Scientist: The surface this nanobody covers is mostly loops, with parts of strands and a short helix, on a YCII-related domain-containing protein from Gordonia.

The target: MTTRISVGQHEALMLLASEQPDPAIQEQMALVTTYEGPATMARLDVPSSGRVRQKDGPCPSAIAVVDGSGELVGELILWIANGRIETVEQTWYSAESPKALPSRESVATYGDLGFCSR

The starting binder: EVQLVESGGGLVRAGGSLRLSCAASLRGLDFNRAFFGWFRQDPGKEREFVAAISWSGGRTSYPDSVKGRFTISKDNARNAVYLQMNNLKPEDTAVYYCAVVRPLLRGSFRVDYWGQGTQVTVSS

This is the structural model for those sequences.
Amino acid sequence: MTTRISVGQHEALMLLASEQPDPAIQEQMALVTTYEGPATMARLDVPSSGRVRQKDGPCPSAIAVVDGSGELVGELILWIANGRIETVEQTWYSAESPKALPSRESVATYGDLGFCSR
Amino acid sequence: EVQLVESGGGLVRAGGSLRLSCAASLRGLDFNRAFFGWFRQDPGKEREFVAAISWSGGRTSYPDSVKGRFTISKDNARNAVYLQMNNLKPEDTAVYYCAVVRPLLRGSFRVDYWGQGTQVTVSS
């Protein structure tokens, strides 16, 4: 099942990509327009032939998912497989899993939440 | 059911160090997905934020009053959160509370669960 990524959702994914140290991750994310599977494990359709330097597995920087009051309700985590961005994982605190990827206004960096690396 | 038990408090001379521990029992809440903080309270005053750590352990937050002297850490294998306090000053005297927190924008927190507290006394 293929799902189209809205402009606002793509902006959220670009924020997630921009938090990573490897600029190739942003370049690959810029080309993504659809994903497959649930919004909690969204497998990105990546048309790039390039490779990222980040090792397979989760990228080091997540971003927060926030609700309308600004309260953290989940995270987005980017996964690398075979030298490419592969999956966006969305975690949640509520009993019900999210049905869609968040849009840009529903995400924040950990800097926006008052946290620093280290 | 969430329970937080602090330990490691005590009396220490100014300039000394203490390490506080917080043992977490988080039935129904995944320790690896929880944010934790330390707060402190002087008698008759509101609780003051001291430190917070993200659920991954890679990000921390401190007010200027303790930055560079205090370090929060967590150990997922032991379900424990720590506060290393160095170069202690008499004004650090307080009851210290471990907490499960949820971050809000602009650096504030909602506290979901409080510990019972441990006394730290710094003599001059």

Numbering runs sequentially along each chain, not by an antibody scheme. How should I read the comparisons?

Colleague: Every structure and outcome reflects a computed prediction of the interface, and none is a laboratory measurement. Each binder mutant is compared with the baseline, meaning the best design so far.

Scientist: What does F35R do in CDR1?

Colleague: It scores below the baseline. The binder's F35 rests against the target's L72, Y110 and F115, while the arginine mutant cannot be placed reliably. A charged group probably suits that hydrophobic patch poorly.

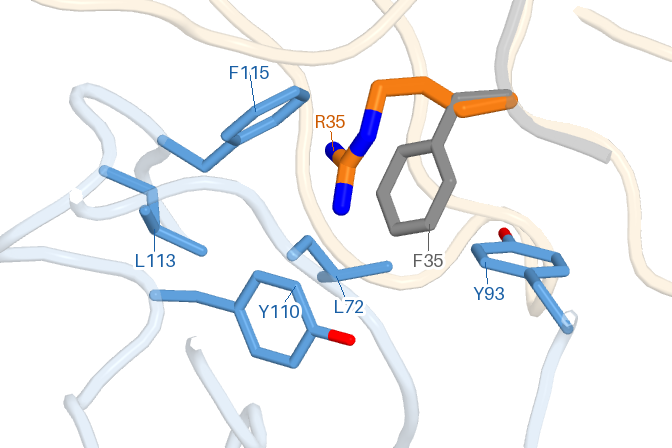
F35R is laid onto the earlier pose, with the old side chain gray, the new one orange, and target residues L72, Y93, Y110, L113 and F115 blue. Each close-up shows one of several predicted models, with close polar atoms joined by dashes; the description keeps to bonds found in a majority of the models.

Scientist: And L104R, in CDR3?

Colleague: That scores far above the baseline and is carried forward. Leucine only lies against the target's E71. Arginine keeps that contact and adds a salt bridge to E71 and a hydrogen bond to the backbone of target S69. Giving the acidic side chain a complementary charge probably explains the gain.

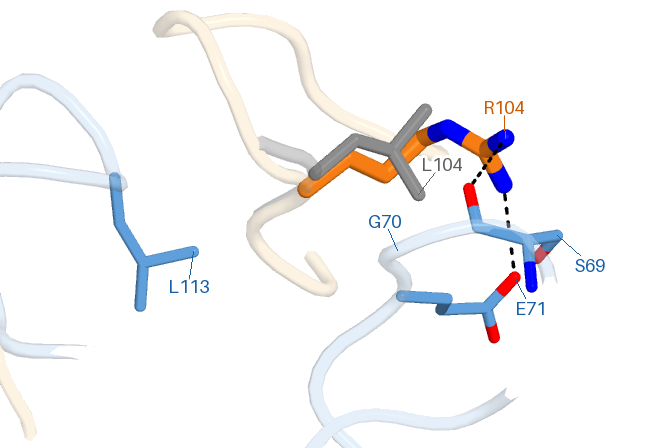
L104R is shown with target residues S69, G70, E71 and L113.

Scientist: How does F35L fare?

Colleague: It falls far below the baseline. The phenylalanine here contacts the target's L72 and Y110, whereas leucine meets L72 and Y93. A new salt bridge between binder R59 and target E19 doesn't compensate. With the arginine result, this suggests that the patch needs a broad aromatic ring, beyond hydrophobicity alone.

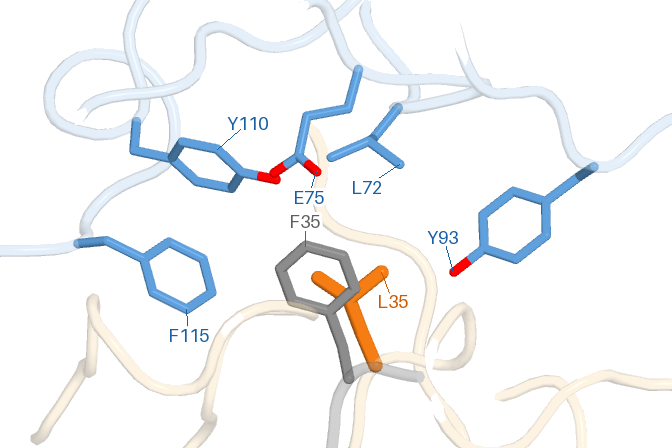
F35L appears among target residues L72, E75, Y93, Y110 and F115.

Scientist: What about S54K, in CDR2?

Colleague: This mutant scores above the baseline, which now takes on S54K alongside L104R. Serine only grazes the target's F115. Lysine reaches further, lying along target Y110 and forming a salt bridge with E75. Binder W55 loses its hydrogen bond and packing with E75, and binder G58 loses its backbone bond to target R118, but lysine's contacts seem to outweigh those losses.

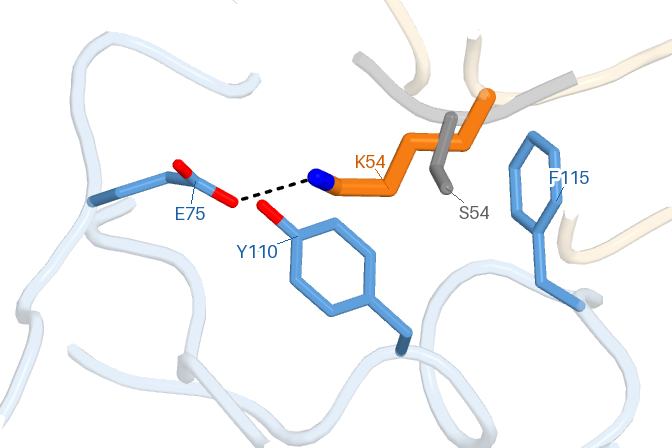
S54K is drawn with target residues E75, Y110 and F115.

Scientist: What happens with S108G, in CDR3?

Colleague: It scores about level, so serine stays. Neither residue keeps a steady contact with the target. Nearby contacts come and go, including the loss of binder R102's salt bridge to target E71 and a new hydrogen bond from binder R106 to the target's S69 backbone, with no clear net effect.

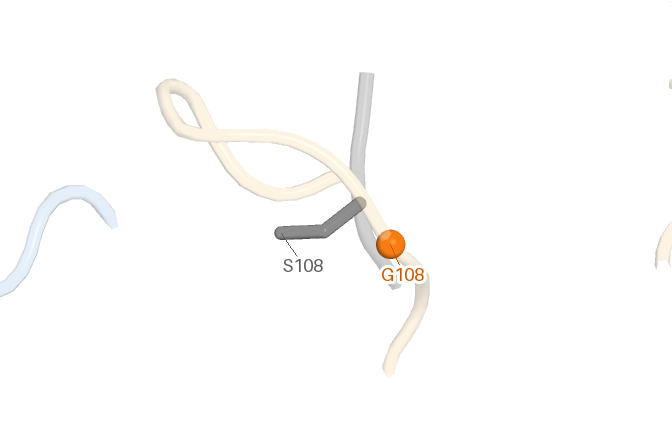
S108G is shown with no target residue near enough to draw.

Scientist: And R106G, in the same loop?

Colleague: The score hardly moves, and the edit isn't kept. Arginine bonds to the target's D112 backbone through its own backbone, while glycine just brushes D112. Neither that bond nor the arginine side chain appears essential.

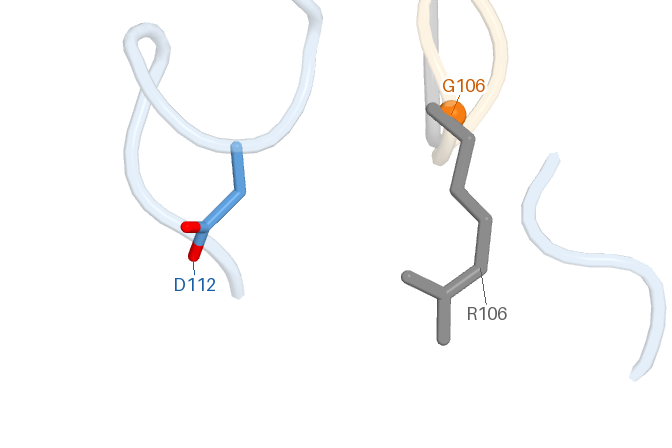
R106G appears beside target residue D112.

Scientist: Where does P103I, also in CDR3, land?

Colleague: Far below the baseline. Proline nestles against the target's L72, L113 and F115. Isoleucine retains the backbone hydrogen bond to L72 but stops packing against it. Binder R102 also loses L72, binder F35 loses target Y110, and binder R33 loses its bond to target Y93. Proline's rigid ring may hold the loop in a shape that supports its neighbors.

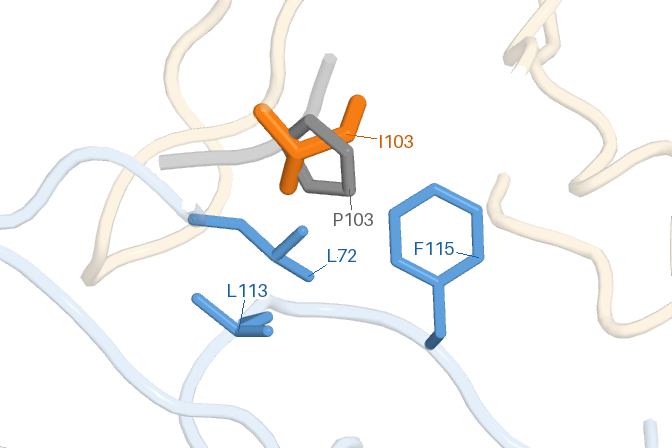
P103I is shown with target residues L72, L113 and F115.

Scientist: What does R102P do next door?

Colleague: It scores far below the baseline. Arginine stretches across the target's E71, L72 and Y93 and forms a salt bridge with E71. The mutant has no dependable pose, but proline lacks both that reach and that charge, a plausible cause.

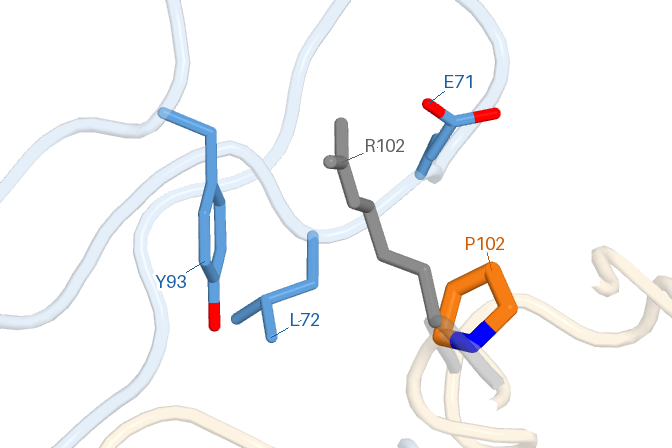
R102P is laid onto the earlier pose beside target residues E71, L72 and Y93.

Scientist: How about R59K, in CDR2?

Colleague: It roughly ties with the baseline, which keeps arginine. That residue lies against the target's Y110, F115 and S117 and hydrogen-bonds to the C116 backbone. Lysine drops the bond but packs against Y110, F115 and C116, so its long hydrocarbon stem may be enough.

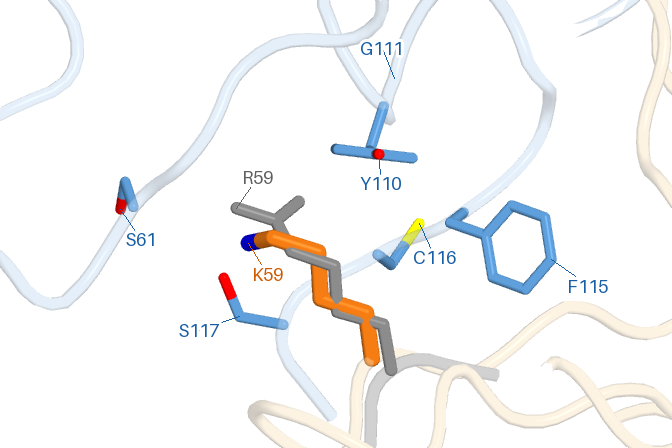
R59K is drawn with nearby target residues, including Y110, F115, C116 and S117.

Scientist: And its neighbor, T60Q?

Colleague: That scores about the same, and threonine stays. Both residues make the same backbone hydrogen bond with the target's C116, which presumably depends little on the side chain.

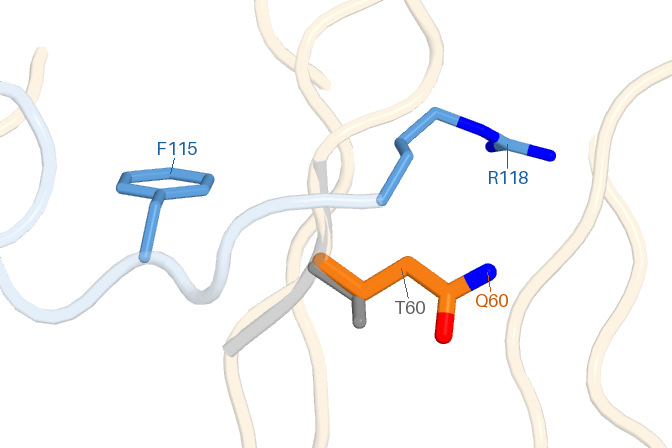
T60Q appears with target residues F115 and R118.

Scientist: Back in CDR3, what about R102L?

Colleague: The mutant scores far below the baseline and has no trustworthy placement. Leucine could offer hydrophobic contact to the target's L72 and Y93, but cannot replace arginine's salt bridge to E71. This suggests that proline's result involves more than its backbone constraint.

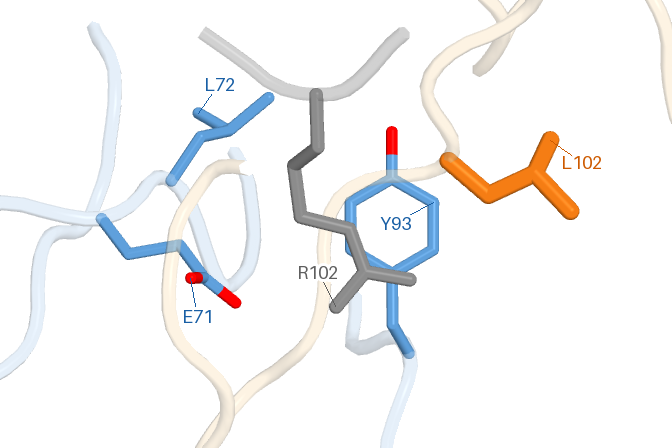
R102L is laid onto the earlier pose near target residues E71, L72 and Y93.

Scientist: How does R110D, later in that loop, compare?

Colleague: It comes in below the baseline. Binder R110 packs against target E71 and forms a salt bridge with it, whereas aspartate brings a negative charge close, probably causing repulsion. Binder R104 gains hydrogen bonds to target S69, but binder R102 loses contact with the target's L72 and Y93.

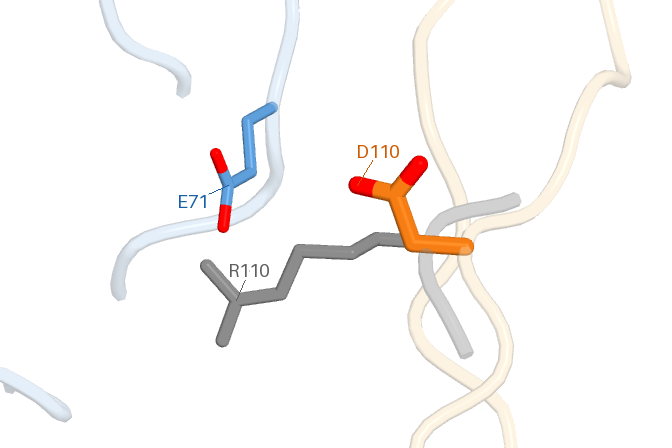
R110D is shown beside target residue E71.

Scientist: And R110H?

Colleague: It also scores below the baseline. Histidine, shorter and mostly neutral, scarcely reaches the target's E71, and binder R102 slips off target L72. Losing the salt bridge seems costly even without repulsion.

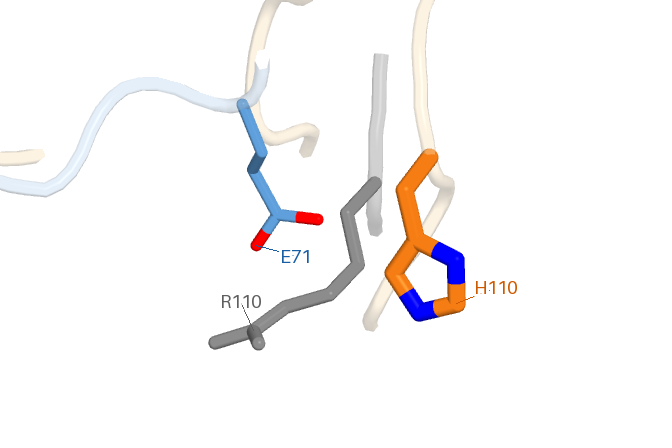
R110H is drawn with target residue E71.

Scientist: What comes of R102Y?

Colleague: A score far below the baseline. Arginine's contacts with the target's E71, L72 and Y93 give way to a pose too uncertain to interpret. Since proline, leucine and tyrosine all fall short, the position likely needs length combined with positive charge.

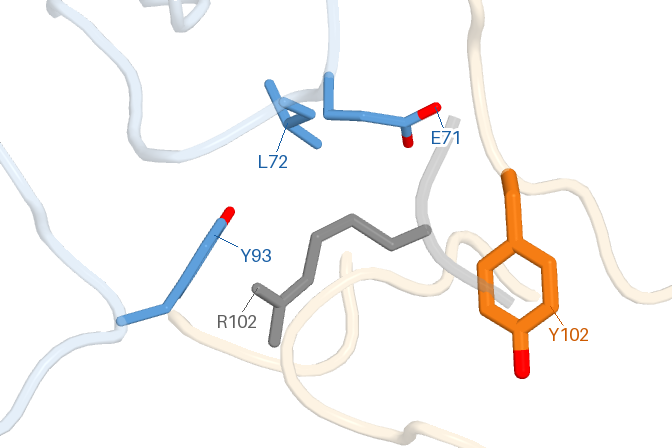
R102Y appears with target residues E71, L72 and Y93.

Scientist: How does R110L do?

Colleague: It scores below the baseline. Leucine still touches the target's E71 but cannot pair with its charge. Binder R104 loses its own salt bridge there too, and binder R102 loses packing against E71 and L72. Every replacement at binder position 110 removes the positive charge, the likeliest shared explanation.

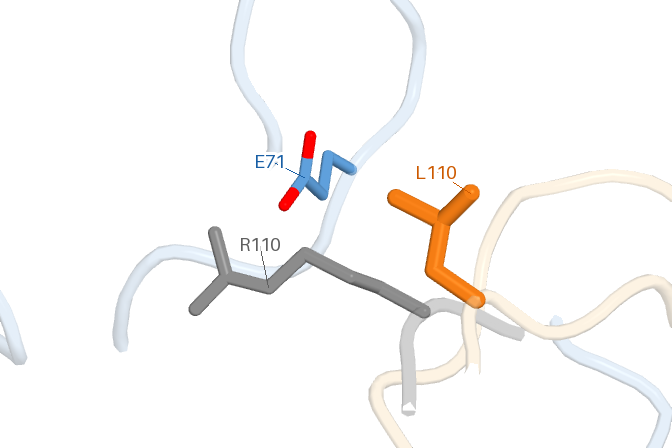
R110L is shown next to target residue E71.

Scientist: And R59Y, in CDR2?

Colleague: It scores on a par with the baseline and isn't adopted. Tyrosine covers the target's Y110, F115 and S117 as arginine does, without the hydrogen bond to C116. Taken with lysine, this suggests that packing matters more than charge here.

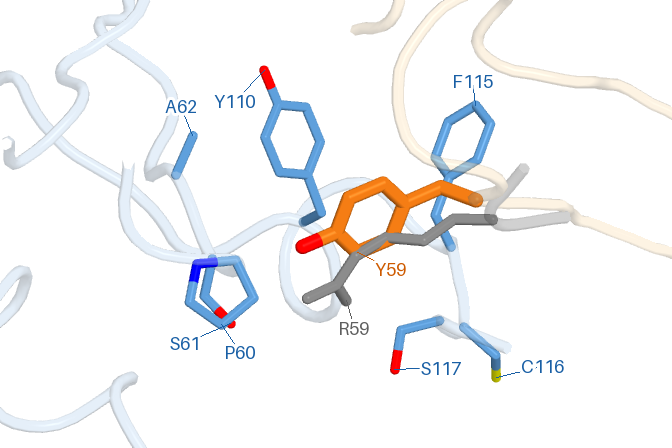
R59Y is drawn among target residues including Y110, F115, C116 and S117.

Scientist: Which design is best overall?

Colleague: The one carrying L104R and S54K. It scores far above the start, and its predicted interface is moderately confident.

Its sequence: EVQLVESGGGLVRAGGSLRLSCAASLRGLDFNRAFFGWFRQDPGKEREFVAAIKWSGGRTSYPDSVKGRFTISKDNARNAVYLQMNNLKPEDTAVYYCAVVRPRLRGSFRVDYWGQGTQVTVSS

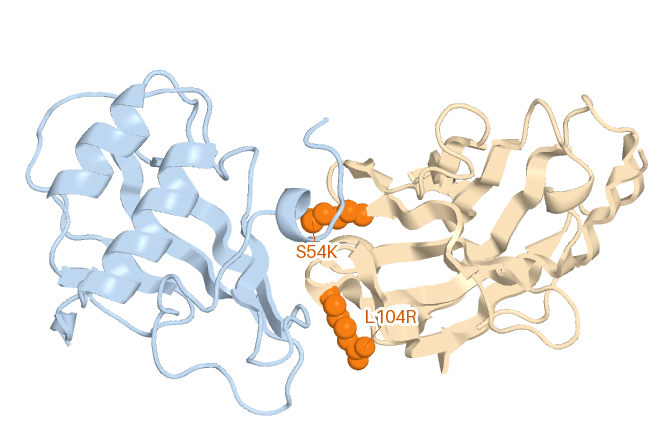
The whole final complex shows the target in pale blue and the binder in pale orange, with the S54K and L104R side chains as orange spheres.

Scientist: So what does this target want from a binder?

Colleague: The predictions favor long, positive side chains facing its glutamates: binder R102, R104 and R110 around target E71, and binder K54 at target E75. For the hydrophobic patch formed by the target's L72, Y110, L113 and F115, they favor phenylalanine at binder position 35 and proline at 103.

There is more latitude at binder position 59, where arginine, lysine and tyrosine all supply packing, and the edits at 60, 106 and 108 make little difference. For predicted binding, avoid replacing F35 with a charged or smaller residue, giving up the ring of P103, or swapping the arginines around target E71 for neutral or acidic side chains.